Edits to a minibinder against an Escherichia SDH family Clp fold serine proteinase

The starting design is an 81-residue minibinder that lays its second strand along a strand of the target, an SDH family Clp fold serine proteinase from Escherichia, with its first helix resting alongside. The structures and binding effects described here are plausible, but they are computed predictions, not measurements.

Target sequence: MNSIENHDVYVYTGDIHRDGYLDLTNEIKKRKSQHGLKENVIFCVATYGGDPNAGYRIGRALQHHYETVTLLVVGPCKSAGTLIAIAANKLVIGDMGELGPLDIQLKKTMK

Starting design: QVYEVDLELADLLPFDDDDEERAVKRVAEIMLQLRHLMDDGEEVVVIVNLEDDETFVFRVVYNGDDDEVRLELLPPFDDDD

Predicted starting complex, target first:
């Protein structure tokens, strides 16, 4: 059953930078405080990149708060955006999605 | 500030008068791609970073009966707390 009932959904489009990371973590904490987080997350991304440190931190924040991270690529996902892909347990590329070259080998767990 | 957008008309939206309207159009275009994954009434947080570092955060609710989205622009986050 591939229902999204057990998934929170976030969309991030545009440049990856520290303020965007802070906005994301603020919204996650607000949801956690107000009604609690669902078990899993779908993170939808469209970006040409930005600050690799912010990209890495976004991925770590998702892993920290959620059991599984599904990255849904709905547009370009280049440069710093691919660092978020490293955090993902699942990677889904939509019809309009483009994933750039991955400098870091992604090893999906078998579980 | 609240917007209601019919997703079937998203490509025809003339929202380009200011940054906020451009952000709304960007959200509608993305939600059009995601609607098949959304449950009716599902709440999605959307972060839009336009050029020149202007950032918008929307709370978006999908209405499957009408194939529409309701976007609520959230106040700017203050990192000082």
């Amino acid at each position: 059953m591939n229902s999204i009932e057990n998934h929170d959904v976030y969309v991030y489009t545009g440049d990856i930078h520290r303020d965007g990371y802070l906005d994301l973590t603020n919204e996650i904490k607000k949801r956690k405080s107000q009604h609690g987080l669902k078990e899993n997350v779908i993170f939808c991304v469209a970006t040409y990149g930005g600050d690799p440190n912010a990209g890495y931190r976004i991925g770590r924040a998702l892993q920290h708060h959620y059991e599984t991270v599904t990255l849904l690529v709905v547009g370009p996902c280049k440069s710093a955006g691919t660092l978020i892909a490293i955090a993902a347990n699942k990677l889904v590329i939509g019809d309009m999605g483009e994933l750039g070259p991955l400098d870091i080998q992604l090893k999906k767990t078998m579980k | 500030q609240v917007y209601e957008v019919d997703l079937e008309l998203a490509d025809l939206l003339p929202f380009d008068d200011d940054d906020e309207e451009r952000a709304v159009k960007r959200v509608a275009e993305i939600m059009l791609q995601l609607r098949h994954l959304m449950d009716d009434g599902e709440e999605v947080v959307v972060i839009v970073n336009l050029e020149d570092d202007e950032t918008f955060v929307f709370r978006v609710v999908y209405n499957g009966d009408d194939d529409e989205v309701r976007l609520e622009l959230l106040p700017p986050f203050d990192d000082d707390d």

Binder Val45, Ile47 and Asn49 form backbone hydrogen bonds with target Val11 and Thr13. From the helix, binder Ile30 covers those same target residues, and Leu34 meets target Cys44 and Leu72. Phe77, in the binder's tail, lies against Asn26 on a target helix.

The first mutant, V46A, alters a binder strand residue that touches target Val11. Predicted binding is enhanced by it. Ala46 still reaches Val11, binder Gln33 gains contact with target Val74, and binder Asp53 no longer sits near the like-charged target Asp15. The smaller side chain may let the binder settle more comfortably. V46A is carried forward.

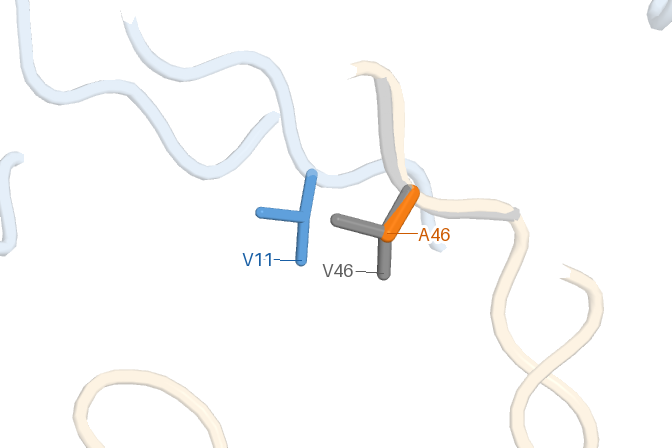
V46A beside target Val11, with the old side chain gray, the new one orange and the target blue. These views use one predicted model apiece and draw its polar contacts as dashes; the text follows the consensus of the predictions, so the two can differ.

F77T/D81K changes the tail, where Phe77 touches target Asn26 and Asp81 has no stable partner. Here the pair keeps predicted binding steady. Thr77 only grazes target Asp23 and Asn26, and Lys81 finds no partner, so the phenylalanine ring appears dispensable.

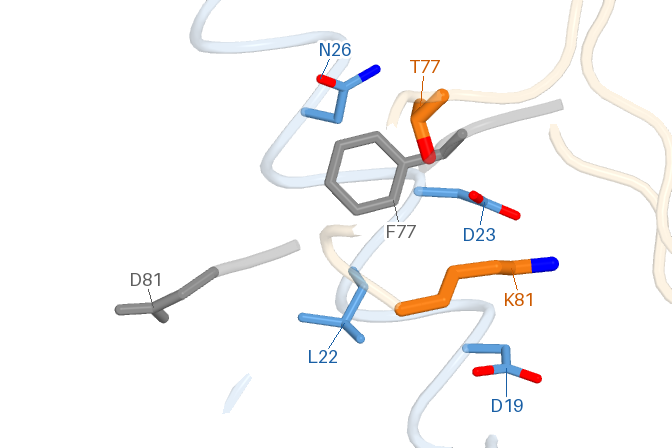
F77T/D81K with target Asp19, Leu22, Asp23 and Asn26.

L34H/E42A/A46D replaces binder residues that contact target Cys44 and Leu72, Ile4, and Val11, respectively. These edits greatly weaken predicted binding. The mutant cannot be placed reliably on the target, so its contacts are unknown. Burying histidine and charged aspartate against a nonpolar surface is probably costly, though no single edit can be blamed.

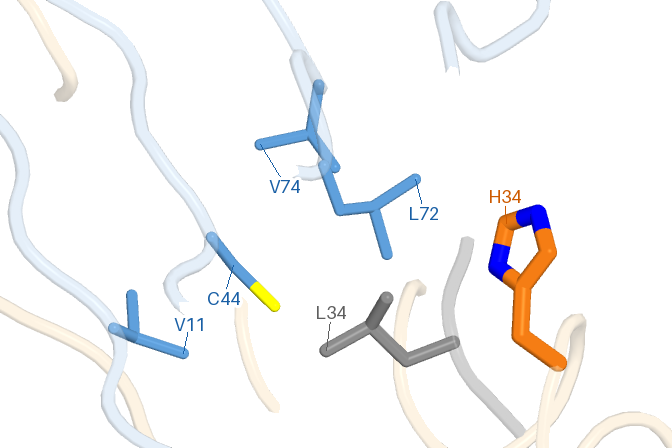
L34H, laid onto the earlier design's pose, with target Val11, Cys44, Leu72 and Val74.

F77K substitutes lysine for the binder ring beside target Asn26. This mutant's predicted affinity stays about level with the best design so far. Lys77 keeps the contact, presumably through the hydrocarbon part of its side chain.

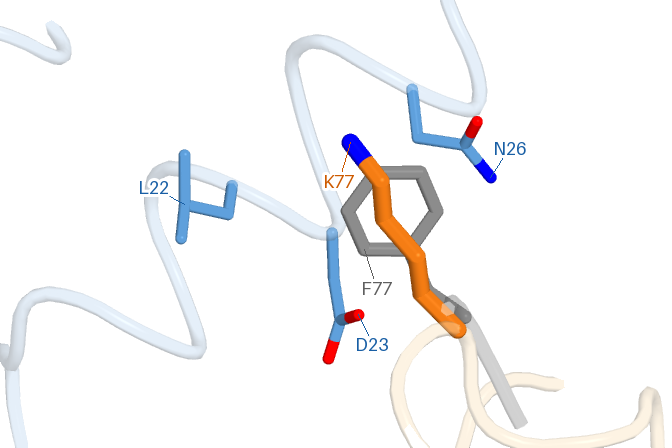
F77K with target Leu22, Asp23 and Asn26.

Here F77Y is examined, adding a hydroxyl to the same ring next to target Asn26. Predicted binding is essentially unaffected. Tyr77 lies against target Leu22, Asp23 and Asn26 and forms a backbone hydrogen bond with Asp23, but these extra contacts bring no evident benefit.

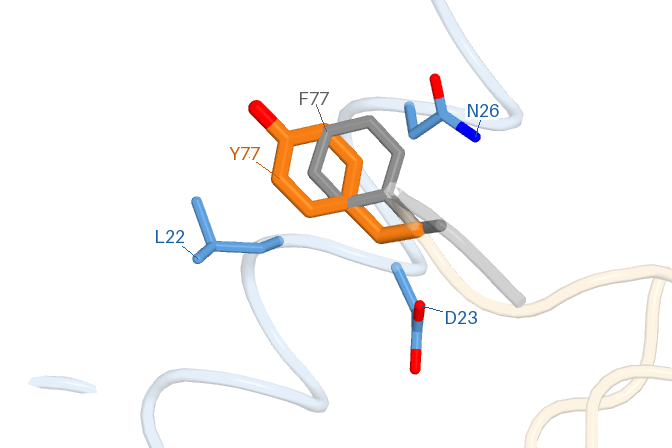
F77Y with target Leu22, Asp23 and Asn26.

L34I/P76S/F77Y edits binder Leu34, which meets target Cys44 and Leu72, the unengaged Pro76, and Phe77 beside target Asn26. The combination raises predicted binding. Ile34 retains Cys44 but not Leu72, Ser76 brushes target Asp23, and Tyr77 repeats its earlier contacts. Since F77Y alone is neutral, the gain may come from the reshaped helix side chain, a more flexible tail, or the edits acting together. All three are carried forward.

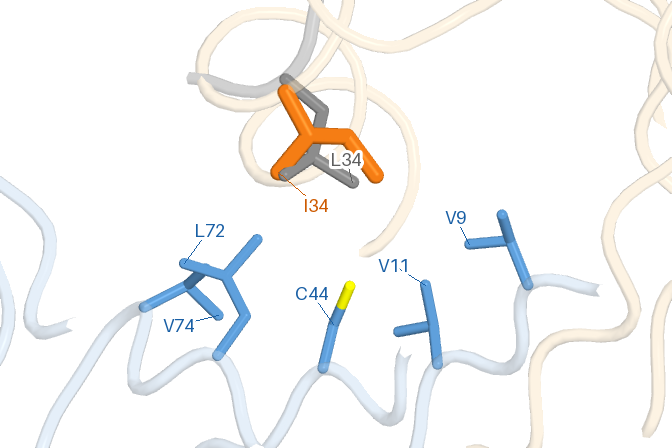
L34I with target Val9, Val11, Cys44, Leu72 and Val74.

L37I/N49K changes binder Leu37, which grazes target Ile4 and Leu72, and Asn49, which hydrogen bonds to target Tyr12, Thr13 and Asp15 and touches Gly14 and His17. These edits leave modelled binding much as it is. Ile37 reaches target Ile42. Lys49 keeps the backbone pairing with Thr13 and forms a salt bridge with target Asp19, perhaps offsetting the lost bonds to Tyr12 and Asp15.

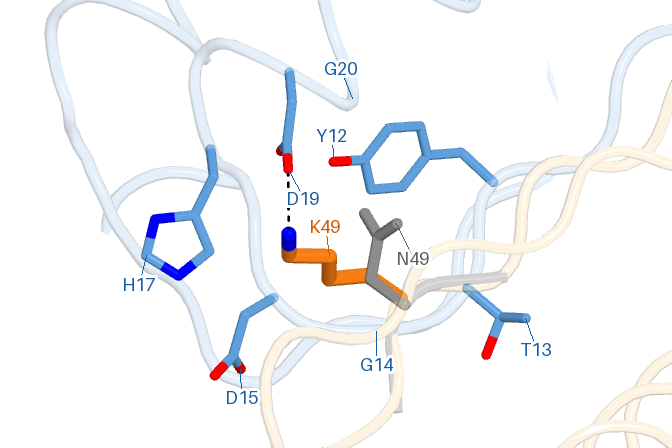
N49K with target Tyr12, Thr13, Asp15, His17 and Asp19.

V45I enlarges a binder residue that pairs with the backbone of target Val9 and Val11 and touches Tyr10 and Glu27. Affinity is expected to stay level with the best design so far. Ile45 makes the same contacts, as might be expected when both side chains are beta-branched and suited to a strand.

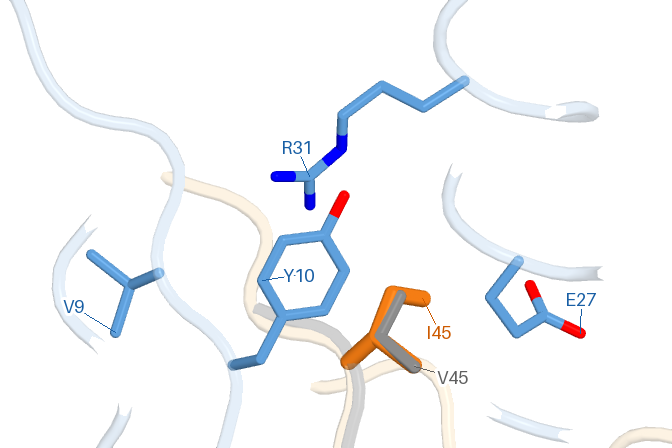
V45I with target Val9, Tyr10, Glu27 and Arg31.

Here E42I/E43S is examined. Binder Glu42 lightly contacts target Ile4, His7, Val9 and Lys38, while Glu43 skims Val9 and Arg31. Computed binding is essentially unchanged. Binder Ile42 and Met38 settle against target Ile4, and Ser43 makes a backbone hydrogen bond with Arg31. Binder Ile34 loses target Cys44, however, so gains and losses may cancel.

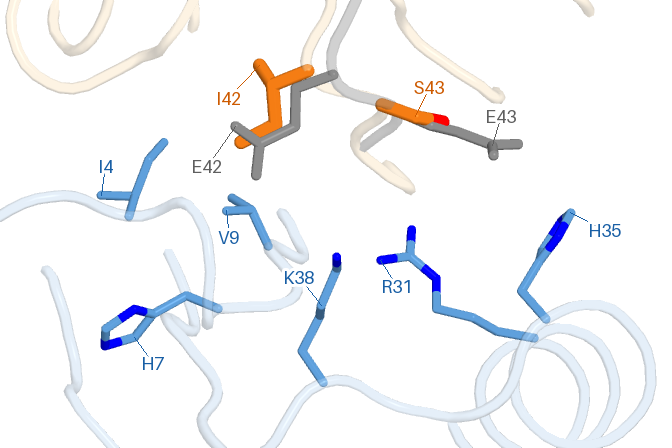
E42I/E43S with target Ile4, His7, Val9, Arg31 and Lys38.

D39E/V45I alters binder Asp39, in a loop near target Glu5, and Val45, beside target Tyr10 and Glu27. The pair holds predicted binding steady. Glu39 touches target Ile4 and Glu5 but preserves the like-charge pairing, and Ile45 adds no partner.

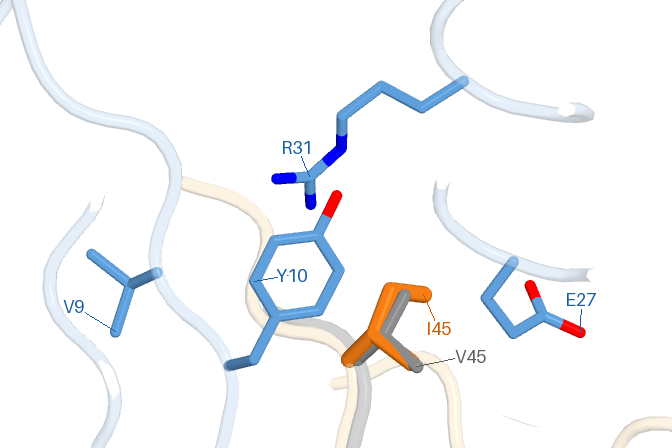
V45I with target Val9, Tyr10, Glu27 and Arg31.

I30T/A46L/Y77M replaces binder Ile30, which covers target Val11, Thr13 and Val74, Ala46 against Val11, and Tyr77 along the target helix. The set sharply weakens predicted binding. Thr30 retains only Val11, Leu46 still touches Val11, and Met77 preserves the tyrosine's contacts. Binder Asn49 adds contact with target Tyr12, while Val44 loses Tyr10. Lost nonpolar cover at position 30 and crowding at 46 are plausible causes, but neither is isolated.

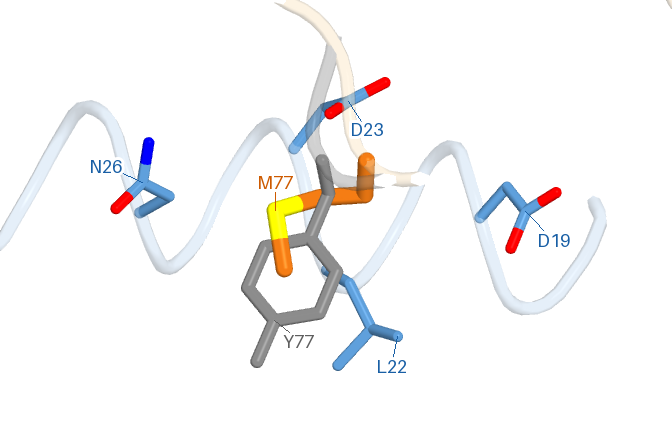
Y77M with target Asp19, Leu22, Asp23 and Asn26.

L37I alone reshapes the binder helix residue that skims target Ile4 and Leu72. Its predicted affinity remains level with the best design so far. Ile37 again meets target Ile42, a nonpolar contact that seems insufficient by itself.

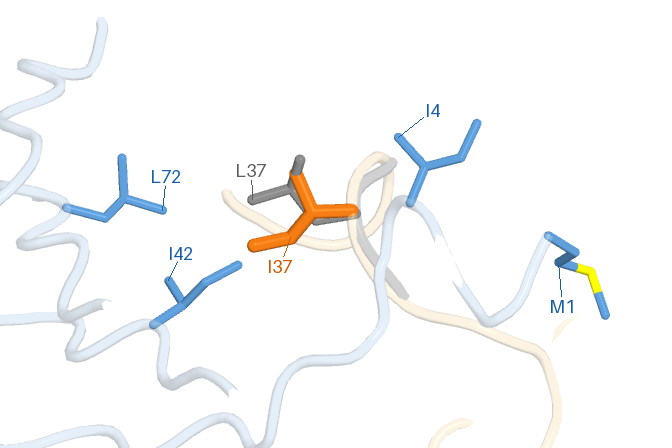
L37I with target Met1, Ile4, Ile42 and Leu72.

Here D40S is examined, at a binder loop position with no lasting target contact. Predicted binding is about the same. Ser40 is equally unengaged, which probably explains the result, although binder Glu42 now rests on target Ile4.

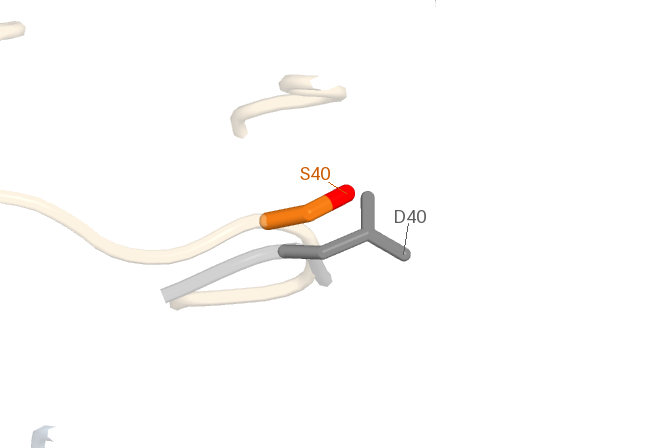
D40S, with no target residue near enough to draw.

R26L/E43Y/V45I changes binder Arg26, which touches target Thr13, Glu43, which grazes Val9 and Arg31, and Val45, beside Tyr10 and Glu27. Together they keep modelled binding steady. Leu26 loses the target, whereas Tyr43 lies against target Arg31 and His35 and hydrogen bonds to both. Ile45 behaves as before, and binder Val44 gains target Val11. The additions may simply balance the loss.

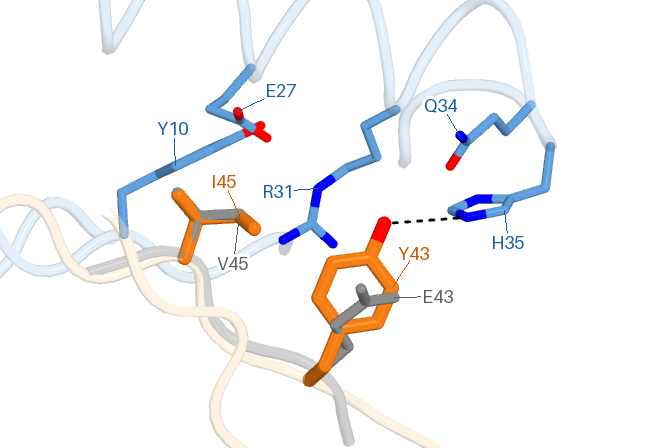
V45I and E43Y with target Tyr10, Glu27, Arg31 and His35.

N49K/D81Q edits binder Asn49, bonded to target Tyr12, Thr13 and Asp15, and the free terminal Asp81. The pair leaves predicted binding as it is. Lys49 keeps the Thr13 backbone bond and touches target Gly14, Asp15 and His17, this time without a salt bridge, and Gln81 stays free. The asparagine's side-chain bonds therefore seem replaceable.

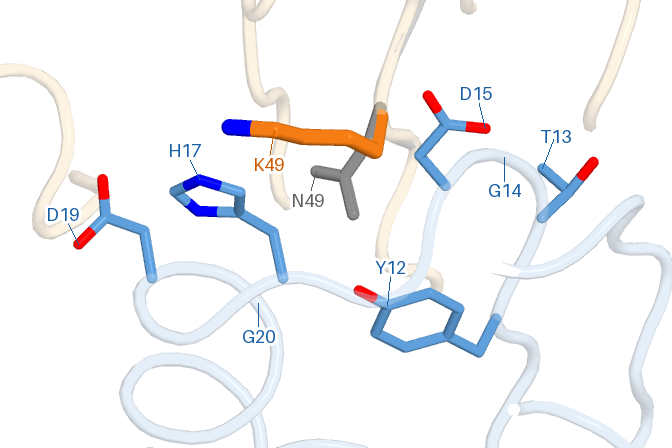
N49K with target Tyr12, Thr13, Asp15, His17 and Asp19.

R35L/E43A/Y77K replaces binder Arg35, which has no stable partner, Glu43, lightly against target Val9 and Arg31, and Tyr77, against Leu22, Asp23 and Asn26. Predicted affinity sinks below the best design so far. Leu35 remains unengaged, Ala43 just reaches Arg31, binder Glu42 gains target Ile4, and Lys77 loses the target. Tail detachment may contribute, but lysine was tolerated here in an earlier design, so the other edits may also matter.

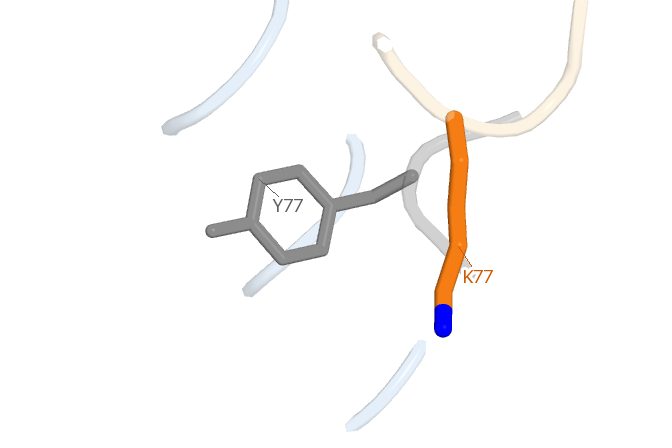
Y77K, with the old binder laid onto the new pose and no target residue near enough to draw.

Here L37I/V45I/D78E is examined. Binder Leu37 skims target Ile4 and Leu72, Val45 touches Tyr10 and Glu27, and Asp78 lies near Asp19. Computed binding shows little change. Ile37 meets target Ile4 and Ile42 and Ile45 keeps its partners, while Glu78 leaves the likely repulsion with Asp19 unresolved.

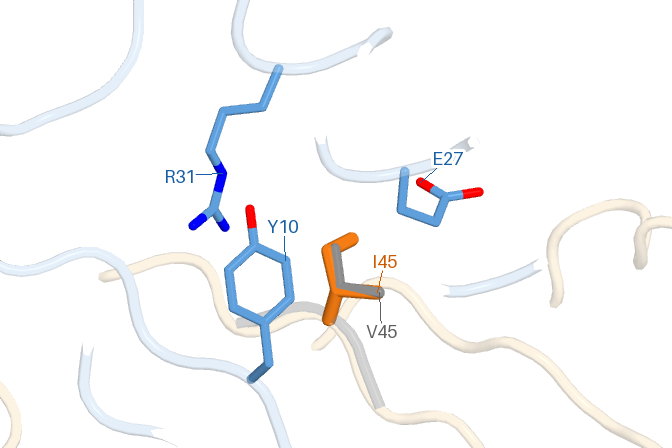
V45I with target Tyr10, Glu27 and Arg31.

L37I/D81Q alters binder Leu37, loosely against target Ile4 and Leu72, and the unengaged Asp81. The pair raises predicted binding. Ile37 contacts target Ile4 and Ile42, and binder Asp39 is no longer near target Glu5. Gln81 stays free, but neighboring Asp80 gains a hydrogen bond to target Asn26 and a salt bridge with Lys30, despite approaching Glu27. Removing a terminal charge may help the tail settle. Each edit appeared earlier without benefit, so the gain seems to need both, and both are carried forward.

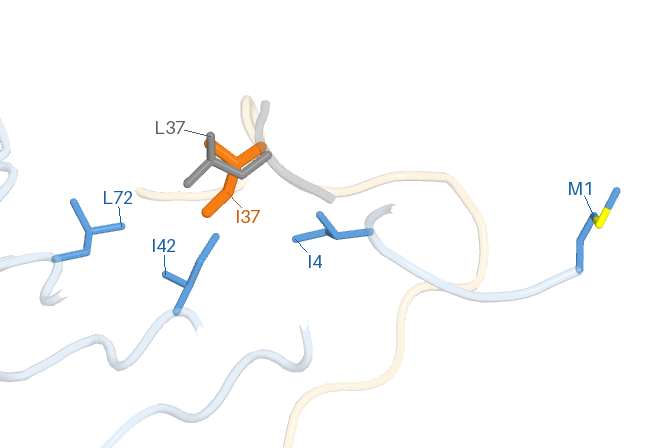
L37I with target Met1, Ile4, Ile42 and Leu72.

V45I is tested on this new background, where binder Val45 pairs with target Val11 and touches Tyr10 and Glu27. It leaves predicted binding about where it is. Ile45 keeps these contacts and adds a backbone bond to target Val9, yet its extra carbon again seems to offer nothing.

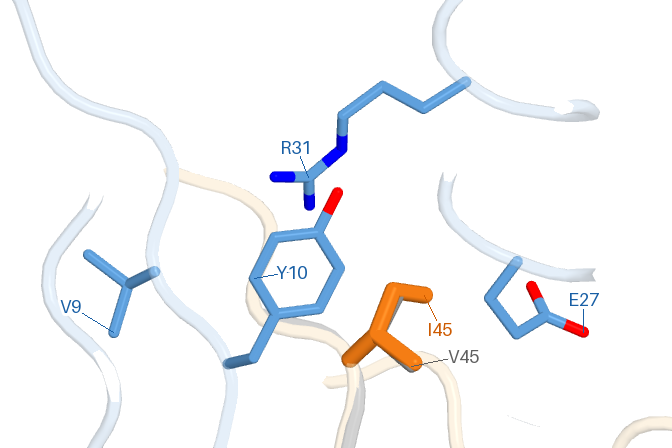
V45I with target Val9, Tyr10, Glu27 and Arg31.

The best design overall carries L34I/L37I/V46A/P76S/F77Y/D81Q. It is predicted to bind far better than the starting design, and its interface is modelled with confidence.

Final design: QVYEVDLELADLLPFDDDDEERAVKRVAEIMLQIRHIMDDGEEVVAIVNLEDDETFVFRVVYNGDDDEVRLELLPSYDDDQ

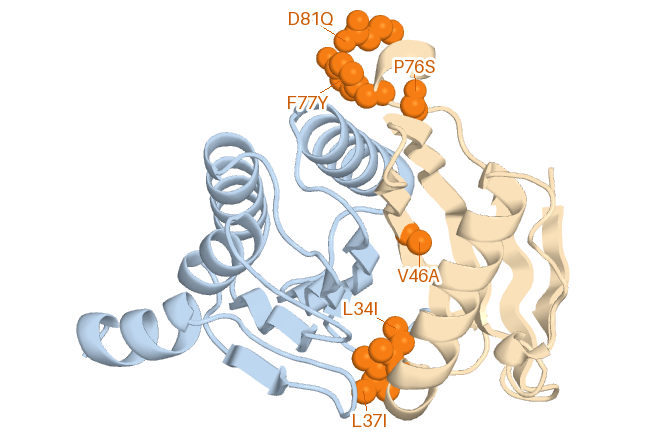
The final complex, with the target pale blue, the binder pale orange and the changed side chains as orange spheres.

The predictions favor a binder strand that pairs with target Val11 and Thr13 through positions 45, 47 and 49, with valine or isoleucine at 45 and a small alanine at 46. Isoleucine is retained at 47, against target Tyr12, Asp23 and Leu24, while 49 accepts asparagine or lysine. On the binder helix, they favor isoleucines at 30, 34 and 37, covering the target surface formed by Ile4, Val11, Ile42, Cys44, Leu72 and Val74. The tail is more permissive, and the best design uses Ser76, Tyr77 along the target helix, Asp80 near target Lys30 and a neutral residue at 81. The predictions disfavor combinations that put polar side chains at binder positions 30 or 34 and bulk or charge at 46, and extra contacts at the rim seldom improve modelled binding on their own.